Student: Which surface of nucleoside diphosphate kinase regulator from Massilia does this nanobody cover? Here are both chains, each numbered sequentially from its first residue.
Target: MTHKLPRIFVSSTDFERLMARLRALPIADADRLQGLADELDRADVRDCRAMPADVVMMGSTVTFAIGTGADLTLTLVYPDEMDGQADRISVFAPVGSALLGLPVGARIEWPRPDGLTQLITIKQVS
Starting nanobody: QVQLVESGGGLVQVGGSLRLSCVVSGSISNNYEIGWYRQAPGKRREMVADINIGNLPYYAGSVKGRFTISRDNAKKTSYLQMNNVKPEDTGVYYCRLESDYDYWGQGTQVTVSS

Predicted complex (target, then binder):
């Protein structure tokens, strides 16, 4: 079963860096990240200067909510930039993968470990 | 590097209670999903409970209403409170942390005596 996810916007620099990291993964980790890889394969890849202003990019600070939960504000980073800081989320984390390339106001249903989906709402990007 | 150590397993009577703990160590923020999986001999590992980075829990149908997952970010510990246990709850329980990568503990045995 395939759900039609919205096309994401990704800068050419972010696209190249993300693809390089995905290709370097051991097979065990690559399976978990197939959703992100699929999104990147069909992404609208643009030069950084042509990216929409309100879209989540690598390095963006994003305010979002999961389901009916409280707002979270985190900075989206590459996996190798995870160093224990409280305000960072890896793009390889399930929620981090869901945020990439979406504009303010976007709502996306992202897979849960139990096979159902969780709704993620993007409220602010800076 | 990130390490997960489970504890609290053991023998428990049907209808009884047991609390499992998973201590997270290493250089990692609190922005991760953490959950509990179990595996009985000859069966596939199955999800039991998960708690997302927004602190919202999810449960497998077979344990909903009986088990409670929680986390204490100050202690970097996740708990699985198992109440009203049944023989089918017997198995090795693993904690799983999803962040930049997928991390698993070594597991703790739970045996429900009938």

Tutor: The modelled site is mixed. The target offers a greasy strand patch (Phe64, Ile66, Leu72, Leu74, with Val95 nearby), a loop from Met82 to Asp87, and arginines at 32, 88 and 112. On the nanobody, Ile53 in CDR2 covers the greasy patch, Asn31 in CDR1 hydrogen-bonds to the target's backbone, and CDR3 lies along Arg32. Whether a change helps or hurts is computed from how a structure prediction model scores the interface, and the poses are modelled too; nothing here is measured.

Student: Take E33D/Y58K first, one change in CDR1 and one in CDR2. What happens?

Tutor: This candidate is expected to hurt, so the start remains the current lead. Glu33 only grazes the target, while Asp33 gains a salt bridge with the target's Arg112. Tyr58 packs on that same arginine; Lys58 stays beside it and adds a hydrogen bond to the backbone of Thr117. The new contacts look attractive, but a lysine next to Arg112 probably brings charge repulsion.

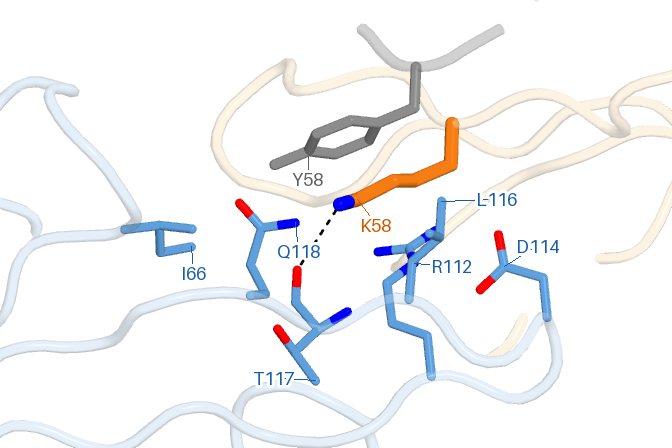
Close-up of Y58K near the target's Arg112, Leu116, Thr117 and Gln118, with the old side chain gray, the new one orange and target residues blue. These views use one predicted model apiece and draw its polar contacts as dashes; the text counts only contacts that most of the models share.

Student: Next is G54A/S99G, in CDR2 and CDR3.

Tutor: It is expected to help, and it becomes the current lead. Gly54 hardly meets the target, whereas Ala54 packs on Ile66. Ser99 makes backbone hydrogen bonds to Arg32 and Ala93, and Gly99 keeps only the one to Arg32. Nearby, Tyr101 now packs on the target's Asp29. The small greasy methyl of alanine plausibly suits Ile66, though the pair was not split.

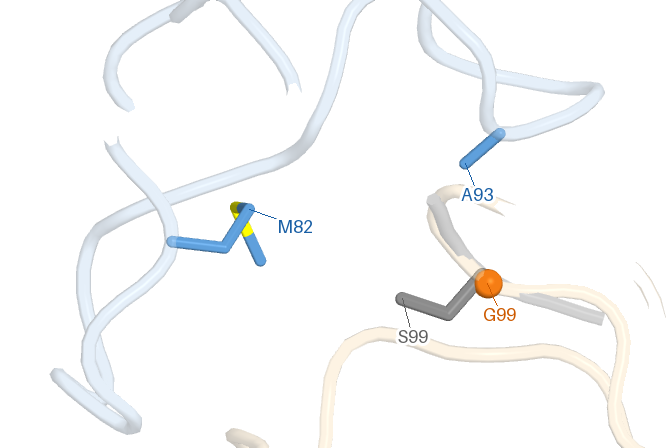
Close-up of S99G, with the target's Met82 and Ala93.

Student: And D50Y/D100S, again CDR2 and CDR3?

Tutor: Expected to hurt; the lead stays. Tyr50 keeps Asp50's contact with Pro113 and adds Pro94. Asp100 has a backbone hydrogen bond to Arg32, but Ser100 merely grazes Pro79. Asn31 also loses its hydrogen bond to the backbone of Arg88. Those lost polar contacts may outweigh new ones from Ser29 to Gln85 and from Asn52 to Gln118.

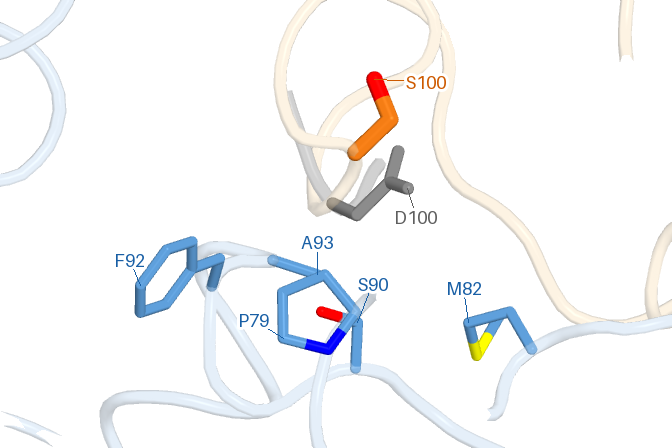
Close-up of D100S, with the target's Pro79, Met82, Ser90, Phe92 and Ala93.

Student: What about E98L/D100G, both in CDR3?

Tutor: This one is expected to hurt badly, and it is set aside. Leu98 still packs on Pro94, as Glu98 does, but Gly100 lacks the backbone hydrogen bond to Arg32. The whole pose shifts: Ile53 leaves Phe64 and Asp50 leaves Pro113, while Arg96 gains a salt bridge with Asp29. Glycine, with no side chain, probably anchors this stretch poorly, but leucine's share is unknown.

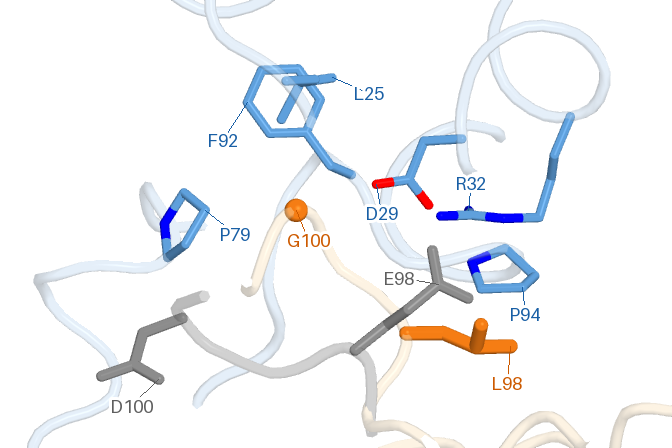
Close-up of D100G and E98L, with the old binder laid onto the new pose, near the target's Asp29, Arg32, Pro79 and Pro94.

Student: Now N31S/Y101D, in CDR1 and CDR3.

Tutor: The prediction is that it hurts, so nothing is carried forward. Asn31 packs on Leu74 and hydrogen-bonds to the backbone of Ala86 and Arg88; Ser31 keeps only the Arg88 bond and touches Ile89. Tyr101 packs on Asp29 and Phe92. Asp101 gains a salt bridge with Arg32, but Asp102 loses its own. A negative charge near the target's Asp29 is probably unwelcome too.

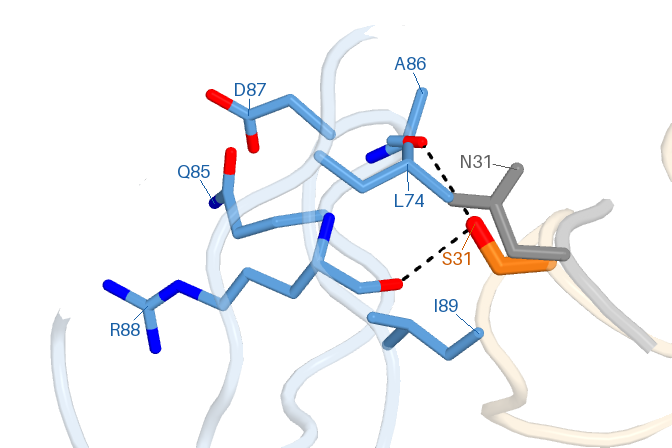
Close-up of N31S, with the target's Leu74, Ala86, Arg88 and Ile89.

Student: Then E33D/D100S, which pairs two changes we have met separately.

Tutor: Together they are expected to help, giving a new current lead. This time Ser100 keeps the backbone hydrogen bond to Arg32, packs on Pro79 and gains a hydrogen bond to Ser90. Asp33 only grazes Pro94 and Val95, much as Glu33 did. Asn52 also gains a hydrogen bond to Gln118. A small polar serine seems to fit beside Ser90, although its earlier showing with Tyr50 says the setting matters.

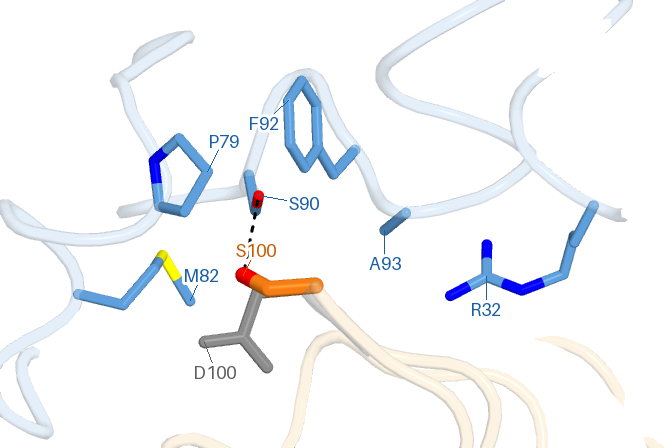
Close-up of D100S, with the target's Arg32, Pro79, Ser90 and Phe92.

Student: N52T/E98D touches CDR2 and CDR3. How does it fare?

Tutor: It is expected to hurt a great deal, so the lead is unchanged. Asn52 hydrogen-bonds to Gln118, which Thr52 only brushes. Asp98 still packs on Pro94 and gains a salt bridge with Arg32, yet the Arg32 contacts of Gly99 and Asp102 disappear, as does Ser100's bond to Ser90. The new charge pair may be competing for an arginine that is already well used.

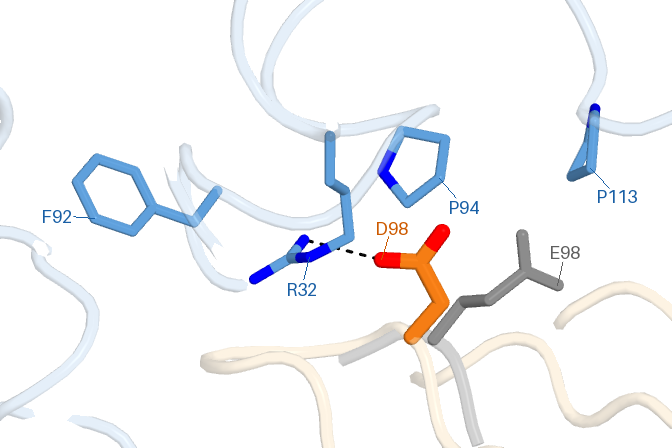
Close-up of E98D, with the target's Arg32, Phe92, Pro94 and Pro113.

Student: S27E/Y101V, in CDR1 and CDR3?

Tutor: Expected to hurt, and not kept. Ser27 only grazes Asp83 and Gly84, and Glu27 has no steady contact. Tyr101 packs on Leu25, Asp29 and Phe92, while Val101 just skims Asp29. Ser100 also loses its backbone bond to Arg32. Valine is probably too small to replace the tyrosine ring.

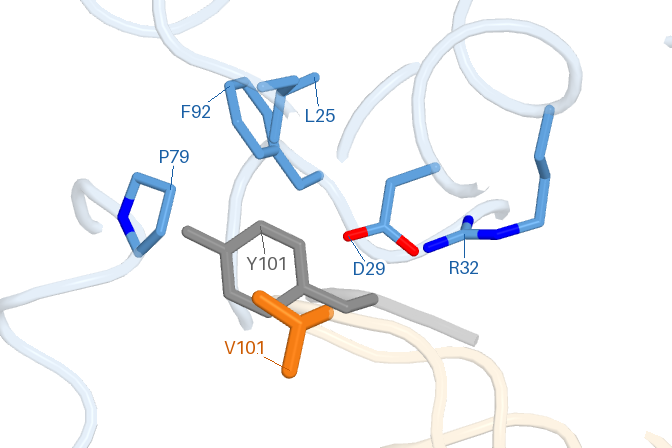
Close-up of Y101V, with the target's Leu25, Asp29, Pro79 and Phe92.

Student: S27L/S29H puts two changes in CDR1.

Tutor: This pair is expected to help and becomes the current lead. Leu27 finds no steady contact. Ser29 packs on Gly84, and His29 packs on Met82 instead. Asn31 lets go of Ile89, and Ile53 of Phe64. The larger histidine may make better use of Met82, but the contacts do not really account for the gain.

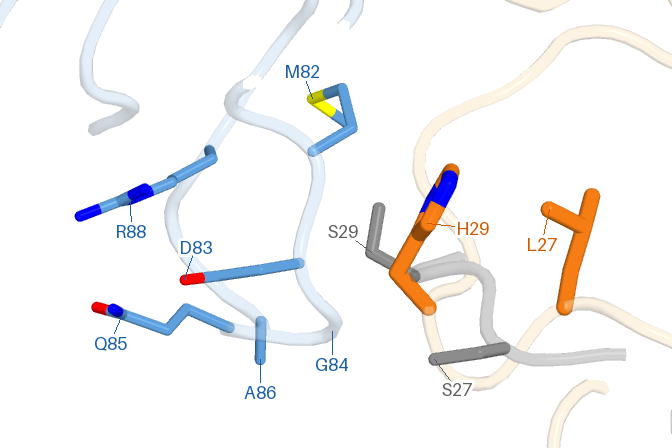
Close-up of S29H and S27L, with the target's Met82, Asp83, Gly84 and Ala86.

Student: What of A54V/Y59Q, both in or beside CDR2?

Tutor: It is expected to hurt badly, so the lead stands. Val54 packs on Ile66 just as Ala54 does, and Tyr59's faint contact with Asp114 vanishes with Gln59. The pose shifts, though: His29 leaves Met82 for Ala86 and Asp87, and Asn31 loses both backbone hydrogen bonds. Valine's extra bulk could be the cause, but the pair leaves that open.

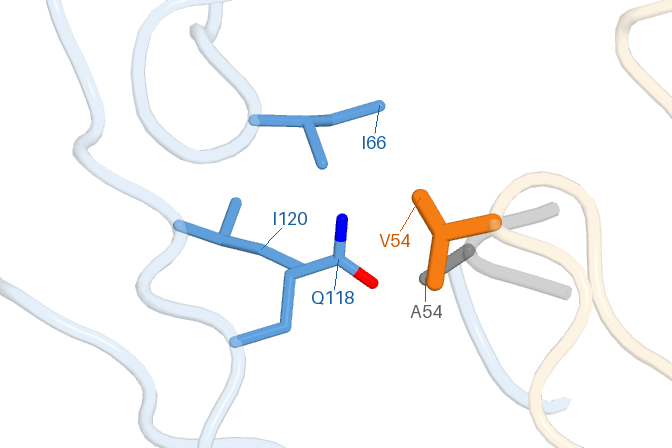
Close-up of A54V, with the old binder laid onto the new pose, near the target's Ile66, Gln118 and Ile120.

Student: D33E/N52S, in CDR1 and CDR2?

Tutor: Expected to hurt, so it goes no further. Locally there is more contact: Glu33 packs on Pro94 and Val95 and hydrogen-bonds to the latter's backbone, and Ser52 packs on Trp110 where Asn52 only grazed Ile66 and Gln118. But the pose shifts again, costing His29 its place on Met82 and Asn31 both backbone bonds. Losing those polar contacts probably matters more.

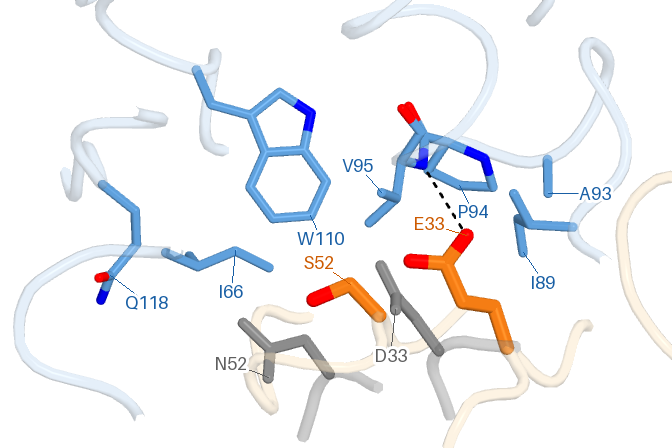
Close-up of D33E and N52S, with the target's Pro94, Val95, Trp110 and Gln118.

Student: And Y58F/G99P, in CDR2 and CDR3?

Tutor: A large predicted loss: it is expected to hurt badly, and the lead holds. In the lead, Tyr58 packs on Arg112 and hydrogen-bonds to Gln118, while Gly99 has its backbone bond to Arg32. The candidate's pose is too uncertain to compare contacts. Phenylalanine has no hydroxyl for the Gln118 bond, but rigid proline may matter as much.

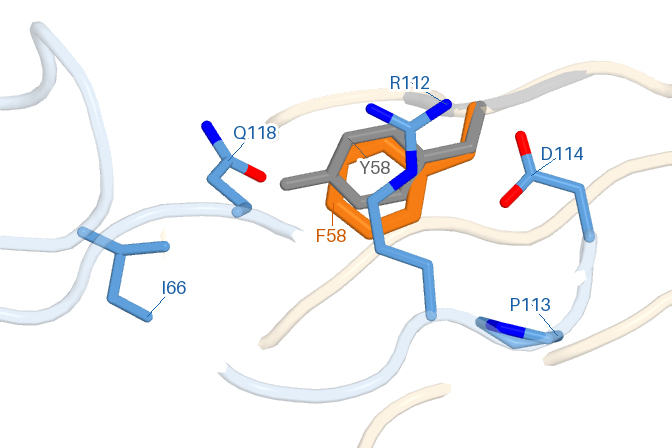
Close-up of Y58F, laid onto the earlier design's pose, with the target's Ile66, Arg112 and Gln118.

Student: N31I/Y58D, in CDR1 and CDR2?

Tutor: That is also expected to hurt badly and is dropped. Ile31 packs on Leu72, Ile89 and Val95, but it gives up Asn31's hydrogen bonds to the backbone of Ala86 and Arg88. Asp58 has no steady contact, and the binder adopts a different pose. Isoleucine's side chain cannot hydrogen-bond, which likely contributes.

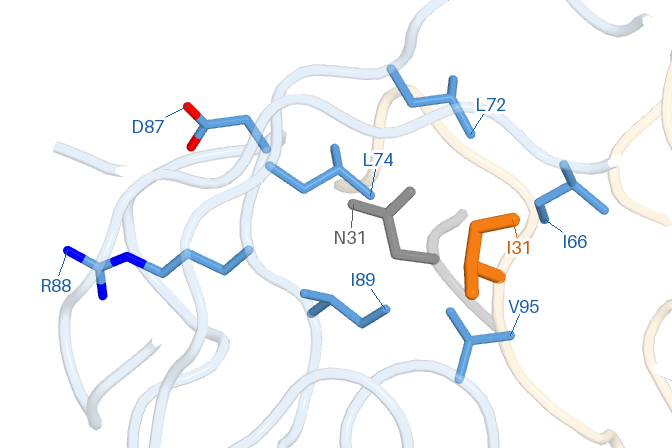
Close-up of N31I, with the target's Leu72, Leu74, Arg88, Ile89 and Val95.

Student: A54G/S100D restores two starting residues. What then?

Tutor: It is expected to hurt, leaving the lead in place. Gly54 only grazes Ile66, where Ala54 packs. Asp100 keeps the backbone bond to Arg32 and the contact with Pro79 but loses the hydrogen bond to Ser90. Each reversal gives up a small contact, which fits the result.

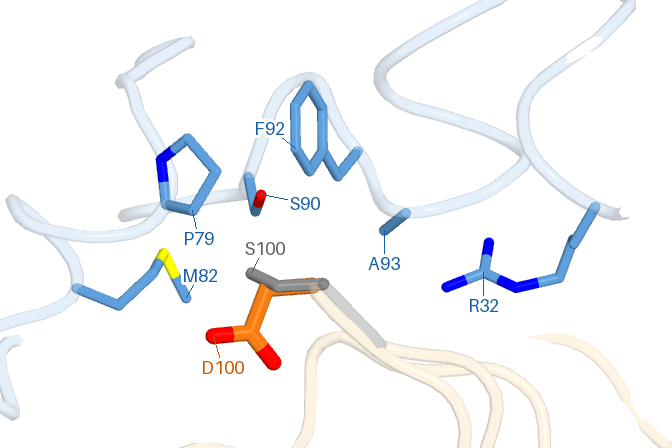
Close-up of S100D, with the target's Arg32, Pro79, Ser90 and Phe92.

Student: L56F/Y101S, in CDR2 and CDR3?

Tutor: Expected to hurt badly; the lead is kept. Leu56 packs on Ile66, and Tyr101 on Leu25, Asp29, Pro79 and Phe92. No trustworthy pose emerges for the candidate, so its new contacts are unknown. Serine is likely too small to fill tyrosine's place, though Phe56 may share the blame.

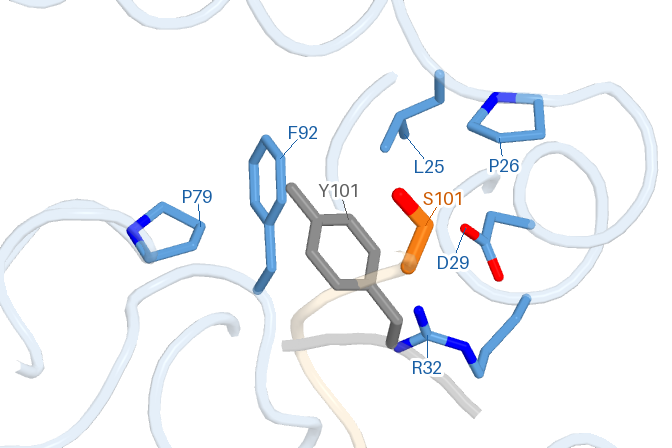
Close-up of Y101S, with the target's Leu25, Asp29, Pro79 and Phe92.

Student: And S100D/Y101T, side by side in CDR3?

Tutor: Again expected to hurt badly, and not adopted. Asp100 loses the bond to Ser90, and Thr101 trades all of Tyr101's packing for one hydrogen bond to Asp29. Tyr58 loses Gln118 as well. Ile53 regains Phe64 and Ile66, which evidently does not compensate. Threonine has no ring to cover the greasy residues here.

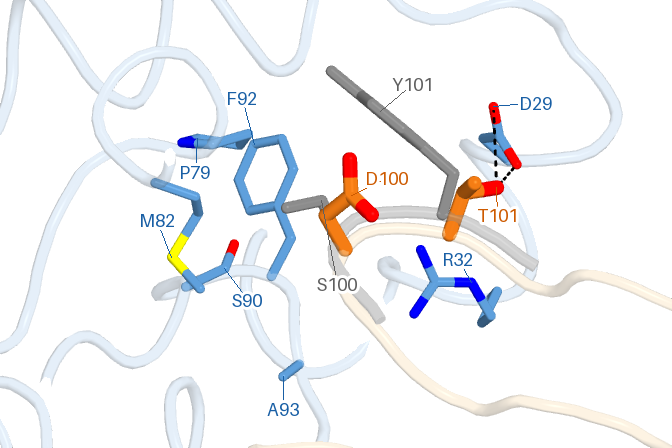
Close-up of S100D and Y101T, with the target's Asp29, Arg32, Pro79, Ser90 and Phe92.

Student: So which design ends up best?

Tutor: The one from S27L/S29H, which also carries G54A, S99G, E33D and D100S. It is predicted to be far better than the start, though real binding is untested.
Final nanobody: QVQLVESGGGLVQVGGSLRLSCVVSGLIHNNYDIGWYRQAPGKRREMVADINIANLPYYAGSVKGRFTISRDNAKKTSYLQMNNVKPEDTGVYYCRLEGSYDYWGQGTQVTVSS

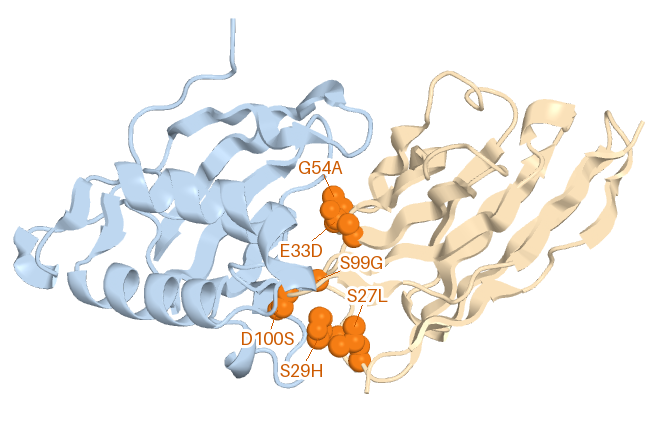
The whole final complex, target pale blue and binder pale orange, with the side chains that differ from the start as orange spheres.

Student: What does this target want from a binder, then?

Tutor: The predictions most consistently favor a tyrosine at 101, against Leu25, Asp29, Pro79 and Phe92: aspartate, valine, serine and threonine all fare worse there. They also favor asparagine at 31, to hydrogen-bond to the backbone of Ala86 and Arg88, and tyrosine at 58, by Arg112 and Gln118. Every one of those tests had a partner change, so the evidence is strong only as a pattern.

At 54, a small greasy alanine on Ile66 looks better than glycine or valine. At 100, serine can reach Ser90, but it helped in only one of its two pairings. Glu98, Gly99 and Asn52 are best left alone, on thinner evidence. Asp33, Leu27 and His29 came along in favored pairs, and their contacts explain little.

What to avoid is a lysine beside Arg112, more negative charge near Asp29, and any change that costs Asn31 its backbone bonds or crowds Arg32's existing partners. A new contact, even a salt bridge, is not enough if the rest of the interface moves to make it.